User: The target is Conjugative transposon protein.

Target sequence: MEMKYVVPDMVQSFGTLEFAGESEPIFERDKNNRRVLARRSYNLYSDVQKGENVVVEIPVQAGEKKFKYEQKVKLVNPKLYGRGYAIGDMGHTDYVLVADDIVAVEEK

Starting binder sequence: SSELEREKIRFIKRVVENTFSGGHPSPSMRVLAELVSEEEPNTFRVTLLENGRIYTFVVELEDIVQ

Folding the sequences together gives this model.
Amino acid sequence: MEMKYVVPDMVQSFGTLEFAGESEPIFERDKNNRRVLARRSYNLYSDVQKGENVVVEIPVQAGEKKFKYEQKVKLVNPKLYGRGYAIGDMGHTDYVLVADDIVAVEEK
Amino acid sequence: SSELEREKIRFIKRVVENTFSGGHPSPSMRVLAELVSEEEPNTFRVTLLENGRIYTFVVELEDIVQ
Repeated sequence: MEMKYVVPDMVQSFGTLEFAGESEPIFERDKNNRRVLARRSYNLYSDVQKGENVVVEIPVQAGEKKFKYEQKVKLVNPKLYGRGYAIGDMGHTDYVLVADDIVAVEEK
Repeated sequence: SSELEREKIRFIKRVVENTFSGGHPSPSMRVLAELVSEEEPNTFRVTLLENGRIYTFVVELEDIVQ
């Protein structure tokens, strides 16, 4: 049995997340090899992962989300995957953050 | 506890590297693991570092070994 993803410590890994715009939608192939919209992507600012956009992928079943720029958000059931590949003899990993949902952090 | 703990850490490093590299290990990827608590001998806090990215997560050996 192999591990396919990890559950990241969101505070230590990402800190506070803020909405930074929509990103490219994700299409996958179904069992009939058809392209279908599978996930929506959102750009996020992280106060831990500074200098690079954090992108989260949310399944389409969660619905389309609208946030104001820099609105604080949190992720439901986040998971971190790696997509490894080679360029020549050098290995590279794309880190993929997914979650069941993305929701606003409610003001109290 | 030292040698068994080291064997567990080596195993976790290999699994985490395979999970994220897909068989294409990056020379810049570093994986550190440490026991969370002596009372939980199979639960480790793992730090994955690569190119300025730092991810922290917990690995339980029971989830890997079946």

Model: All structures and outcomes here come from computed predictions of the interface, not from measurements.

User: What does T56V do in the binder's third strand?

Model: It gives a predicted gain and is carried forward. Like threonine, valine rests against target D9 and Q12, with its backbone hydrogen-bonded to D9 and S13. The unchanged contacts do not explain the gain, though valine's preference for strands may help.

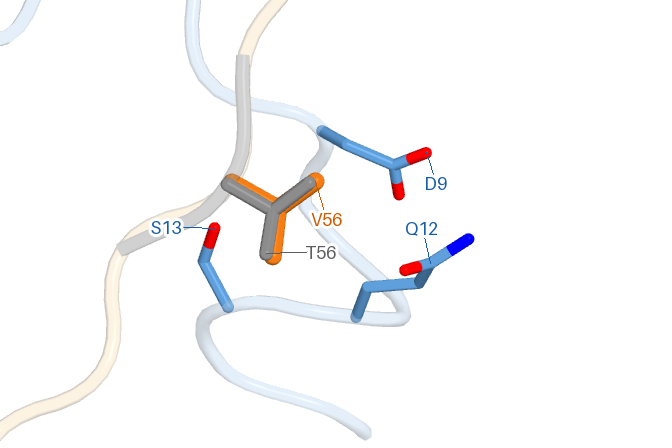
T56V beside target D9, Q12 and S13, with the old side chain gray, the new one orange and target residues blue. These views use one predicted model apiece and draw its polar contacts as dashes; only those that persist from model to model count as bonds in the text.

User: What about R53Y, in the same strand?

Model: By the model, this is less likely to bind than the best design so far, so R53 stays. Arginine forms a salt bridge with target E52. Tyrosine touches and hydrogen-bonds to that glutamate, but a neutral side chain may be a poorer partner for its negative charge.

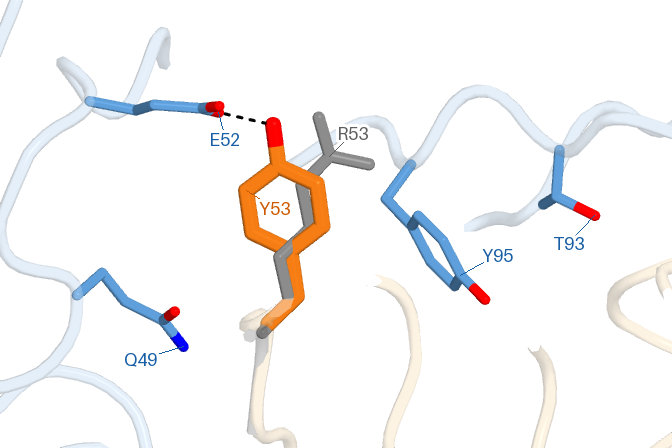
R53Y with target Q49, E52, T93 and Y95.

User: How does F11Y+M29E+V59I fare?

Model: It is a predicted loss and is set aside. In the binder's helix, Y11 keeps the contact with target M1 and adds a hydrogen bond to its backbone. In the third strand, I59 settles against target M3, which valine only grazes. In a loop, E29 loses methionine's faint contact with target T93 and Y95. This trial cannot assign the loss to any one edit.

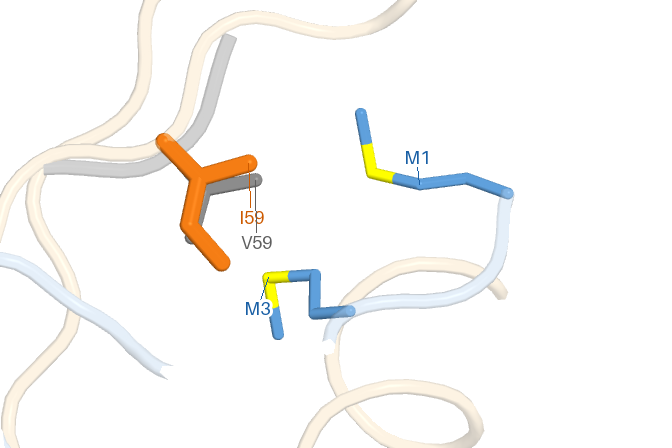
V59I with target M1 and M3.

User: And M29W on its own?

Model: The model makes this less likely to bind, and M29 is kept. Tryptophan only brushes target T93 and Y95, as methionine does. Elsewhere, binder F20 trades its backbone hydrogen bond to target T93 for one to G84, and binder E50 no longer lies against target Y95. The bulky ring may be disturbing its neighbours.

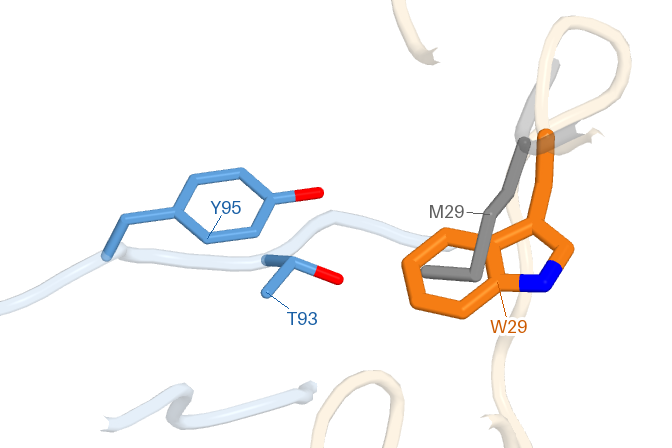
M29W near target T93 and Y95.

User: What happens with E50M, in the binder's second strand?

Model: A large predicted loss follows, so the edit is dropped. Glutamate lies against target Y95 and hydrogen-bonds to it, whereas the methionine variant cannot be placed reliably on the target. A carboxylate is a good acceptor for a tyrosine hydroxyl, and methionine probably cannot fill that role.

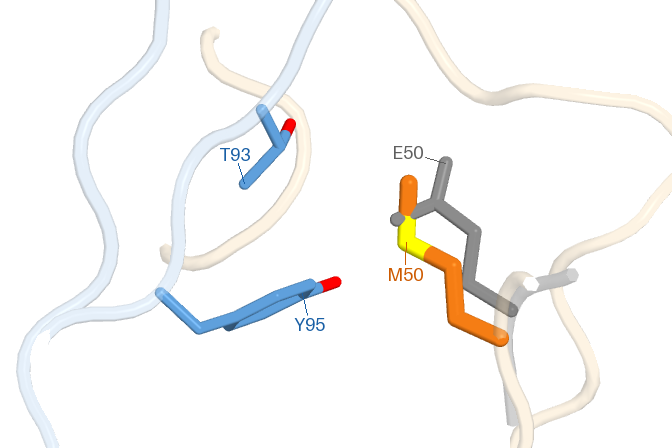
E50M near target T93 and Y95.

User: What does Y55T do in the third strand?

Model: It leaves the design far less likely to bind, by the model, and Y55 stays. The tyrosine nestles against target F14, L80 and Y95, while threonine only skims S13, Q49 and L80. Binder F20 gains contact with target T93, but binder H24 loses its packing against target Y85, as does binder E50 against target Y95. Threonine seems too small to cover this hydrophobic patch.

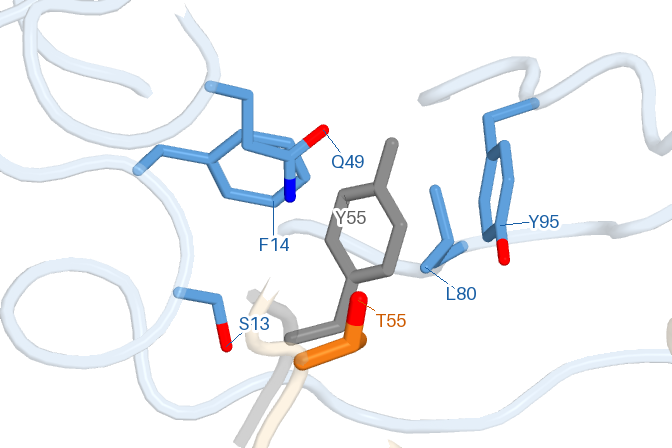
Y55T among target S13, F14, Q49, L80 and Y95.

User: How about L61V, in the loop near the binder's C-terminus?

Model: That is a predicted loss, so L61 remains. Leucine and valine both make only glancing contact with target M1, and the contacts do not account for the difference.

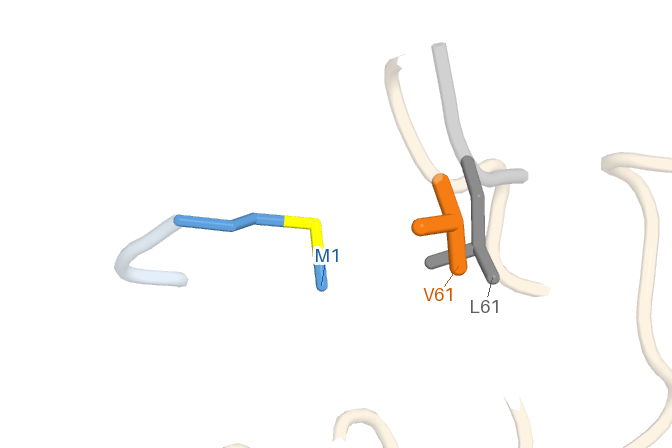
L61V beside target M1.

User: What comes of L48F+F57I+E60L?

Model: The predicted loss is large, and none of these strand edits is kept. Beforehand, binder L48 leans on target Y95, binder F57 covers target V6, and binder E60 just reaches target M1. Afterwards there is no dependable bound arrangement, so neither the new contacts nor each edit's share can be read.

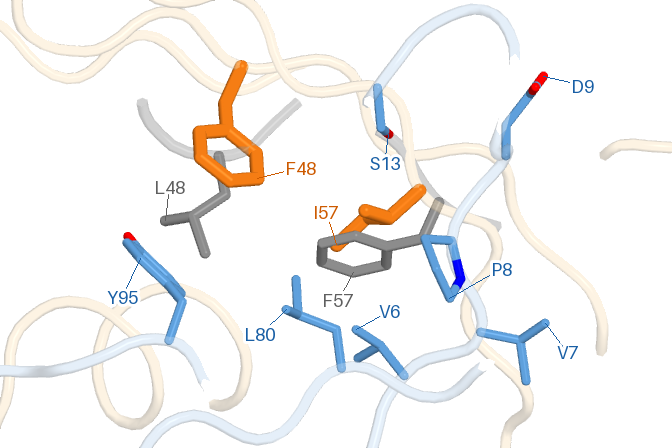
F57I and L48F with nearby target residues, including V6, L80 and Y95.

User: What about M29N?

Model: By the model, it is far less likely to bind, and it is discarded. Methionine's contact with target T93 and Y95 is light, yet with asparagine the binder's placement becomes uncertain. Since tryptophan also loses, this loop position may prefer a flexible, nonpolar side chain of moderate size, though such faint contacts hardly explain so large an effect.

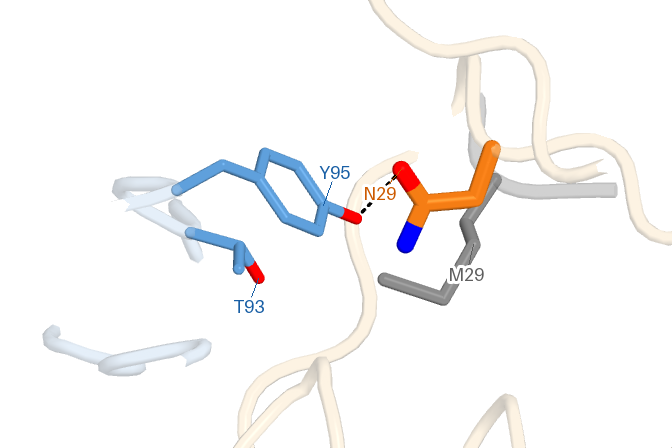
M29N near target T93 and Y95.

User: And F57I by itself?

Model: It brings a large predicted loss, so F57 stays. Phenylalanine sits against target V6, and with isoleucine the model settles on no clear complex. A branched side chain may lack the ring's reach and flat face. This edit could suffice to explain the loss with L48F+F57I+E60L, although that does not show the other edits to be harmless.

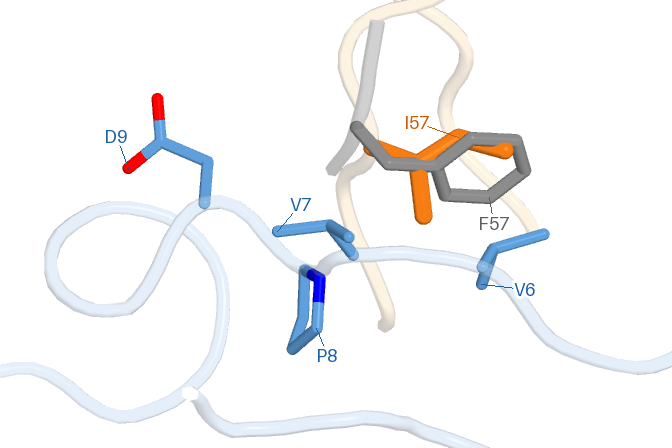
F57I beside target V6, V7, P8 and D9.

User: What does I54T do in that strand?

Model: The prediction is essentially unchanged, and the best design so far keeps I54. Either residue hydrogen-bonds to target Q49 through its backbone, which may be why the side-chain swap matters little.

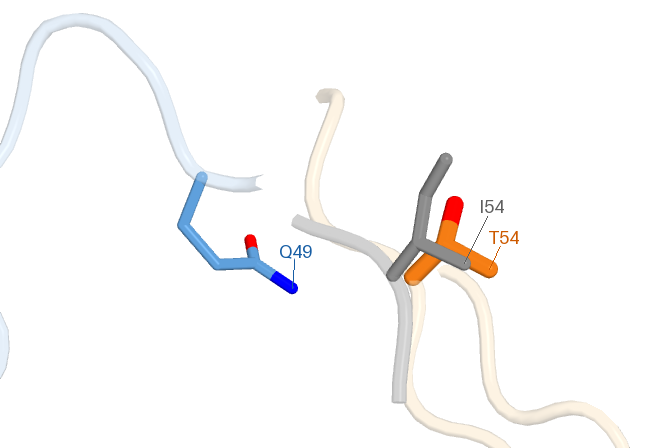
I54T beside target Q49.

User: How does F20L fare in the binder's helix?

Model: It comes out as a predicted loss and is not kept. Phenylalanine spreads across target V6, L80, Y81, G82 and Y95, with a backbone hydrogen bond to T93. Leucine retains only the contacts with G82 and Y95. Glycine leaves a strand's surface exposed, and a broad aromatic ring probably covers that spot and its surroundings better.

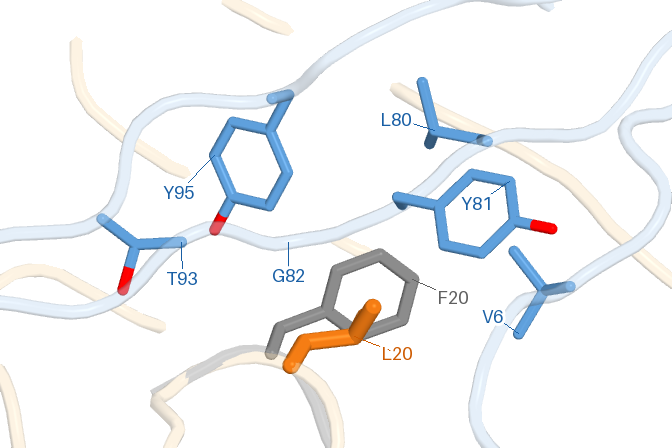
F20L among target V6, L80, Y81, G82, T93 and Y95.

User: What about Y55E?

Model: The model rates it far less likely to bind, so tyrosine remains. The ring's contacts with target F14, L80 and Y95 give way to a complex too uncertain to interpret. Glutamate removes the aromatic surface and would put a charge on a largely nonpolar patch, both plausibly costly.

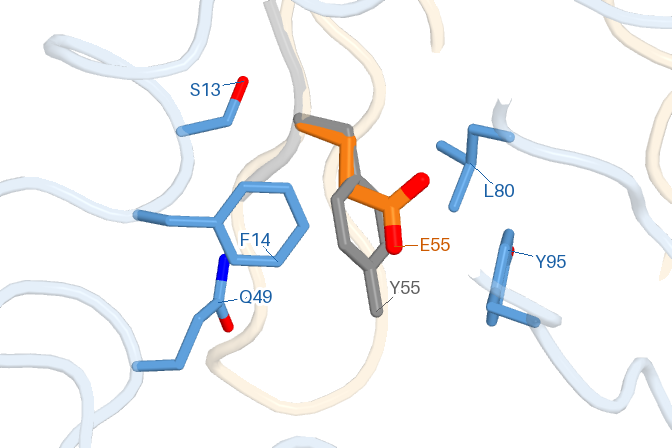
Y55E laid onto the earlier design's pose, with target S13, F14, Q49, L80 and Y95.

User: What happens with T19S, in the helix?

Model: This is a large predicted gain, and it joins T56V in the best design so far. Threonine rests on target M3. Serine keeps that contact, reaches target E2 and hydrogen-bonds to the M3 backbone, as threonine does in the starting design. Binder V16 and I64 also close onto M3, while binder F20 loses its backbone bond to target T93. Removing a methyl group may let the helix sit more snugly against the target's N-terminal segment.

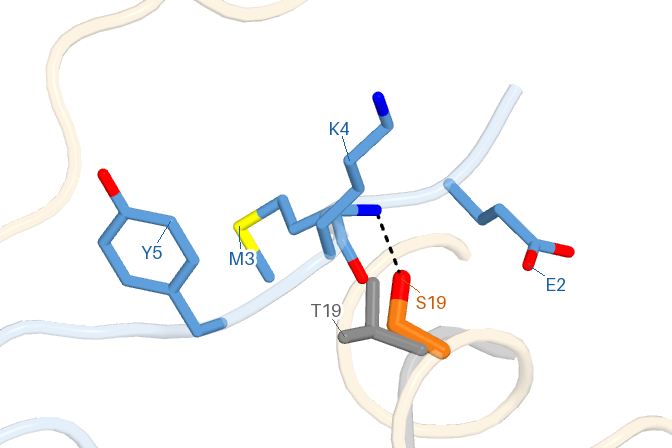
T19S beside target E2, M3, K4 and Y5.

User: On that background, what does R53N do?

Model: It makes the design less likely to bind, by the model, and is dropped. Asparagine touches target Q49 in place of arginine's salt bridge to E52. Binder F20 regains its bond to target T93, but binder S19 and H24 lose touch with target E2 and G84, respectively. Together with R53Y, this suggests that arginine's charge or long, flexible reach is useful.

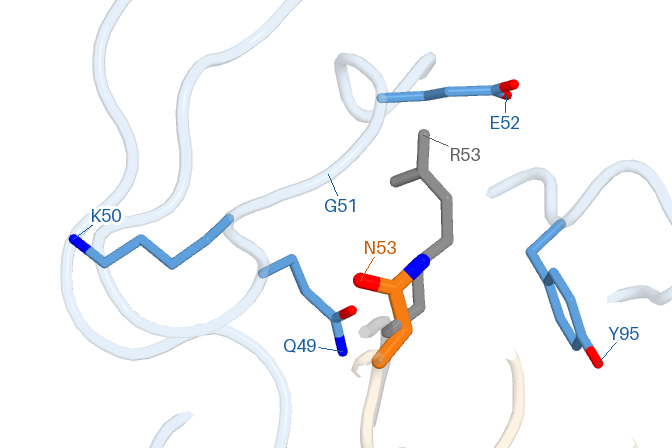
R53N with target Q49, K50, G51, E52 and Y95.

User: How does E50D+N51E+I64L turn out?

Model: It yields a predicted gain, and all three edits are carried forward. Binder D50 preserves glutamate's hydrogen bond and contact with target Y95. In the binder's loops, position 51 has no lasting target contact before or after, and L64 meets target M3 as isoleucine does. Elsewhere, binder F20 recovers its backbone bond to target T93, binder S26 hydrogen-bonds to the backbone of target G91, and binder R53 lies against target Y95. The interface may settle differently, but no single edit can take the credit.

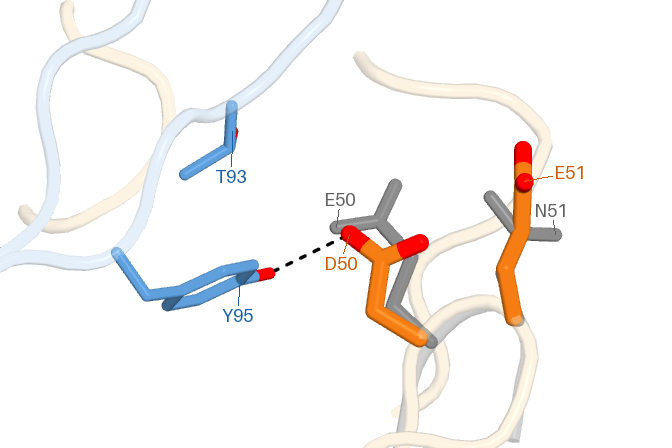
E50D and N51E near target T93 and Y95.

User: What about Y55K?

Model: The result is a large predicted loss, and Y55 is retained. Tyrosine fits against target F14, L80 and Y95, whereas the lysine variant finds no convincing position. With either charge faring badly, the patch appears to favor an uncharged ring.

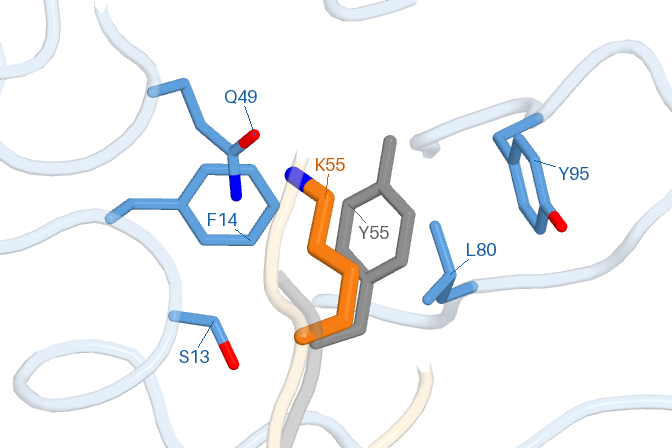
Y55K laid onto the earlier design's pose, with target S13, F14, Q49, L80 and Y95.

User: And S21H+Y55Q+V59F?

Model: By the model, it is far less likely to bind than the best design so far, which stands. In the helix, H21 only grazes target G84, Y85 and T93, as serine does. Binder Q55 keeps target L80 but loses F14 and Y95. Binder F59 presses on target M3 more than valine does, while binder V15 and L64 lose M3 and binder P25 loses its backbone bond to target G91. The other Y55 variants make Y55Q a likely contributor, though this trial does not isolate it.

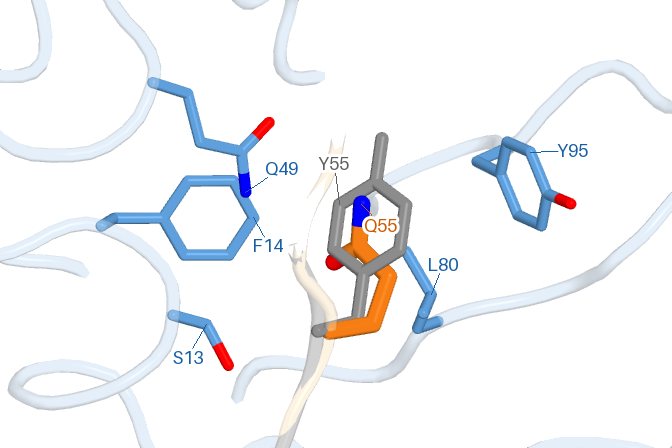
Y55Q among target S13, F14, Q49, L80 and Y95.

User: Which design ranks highest overall?

Model: The one carrying T19S+E50D+N51E+T56V+I64L. By the model, it is far more likely to bind than the start, and its interface is predicted with confidence.

Final sequence: SSELEREKIRFIKRVVENSFSGGHPSPSMRVLAELVSEEEPNTFRVTLLDEGRIYVFVVELEDLVQ

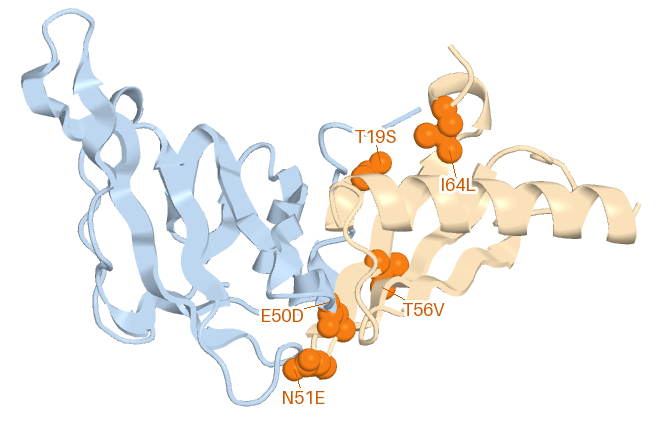
The whole final complex, with the target pale blue, the binder pale orange and side chains that differ from the start as orange spheres.

User: What does this target want from a binder?

Model: The predictions favor an aromatic core: binder F20 over target V6, L80, Y81, G82 and Y95, binder Y55 against target F14, L80 and Y95, and binder F57 on target V6. Alongside it, binder positions 54 and 56 supply backbone hydrogen bonds, with isoleucine or threonine accepted at 54 and valine preferred to threonine at 56.

Around target M3, they favor a small serine at binder position 19, with nonpolar V15, V16 and L64 nearby. Near target Y95, they favor an acidic hydrogen-bond acceptor at binder position 50, methionine at 29 and arginine at 53, although in the final design that arginine rests on Y95 without a clear salt bridge to target E52.

They disfavor small polar or charged residues at binder position 55, aliphatic replacements for the rings at 20 and 57, methionine at 50, tyrosine or asparagine at 53, and tryptophan or asparagine at 29. Light contact is no guarantee that a position is free to change, as the predicted losses at binder M29 and L61 show.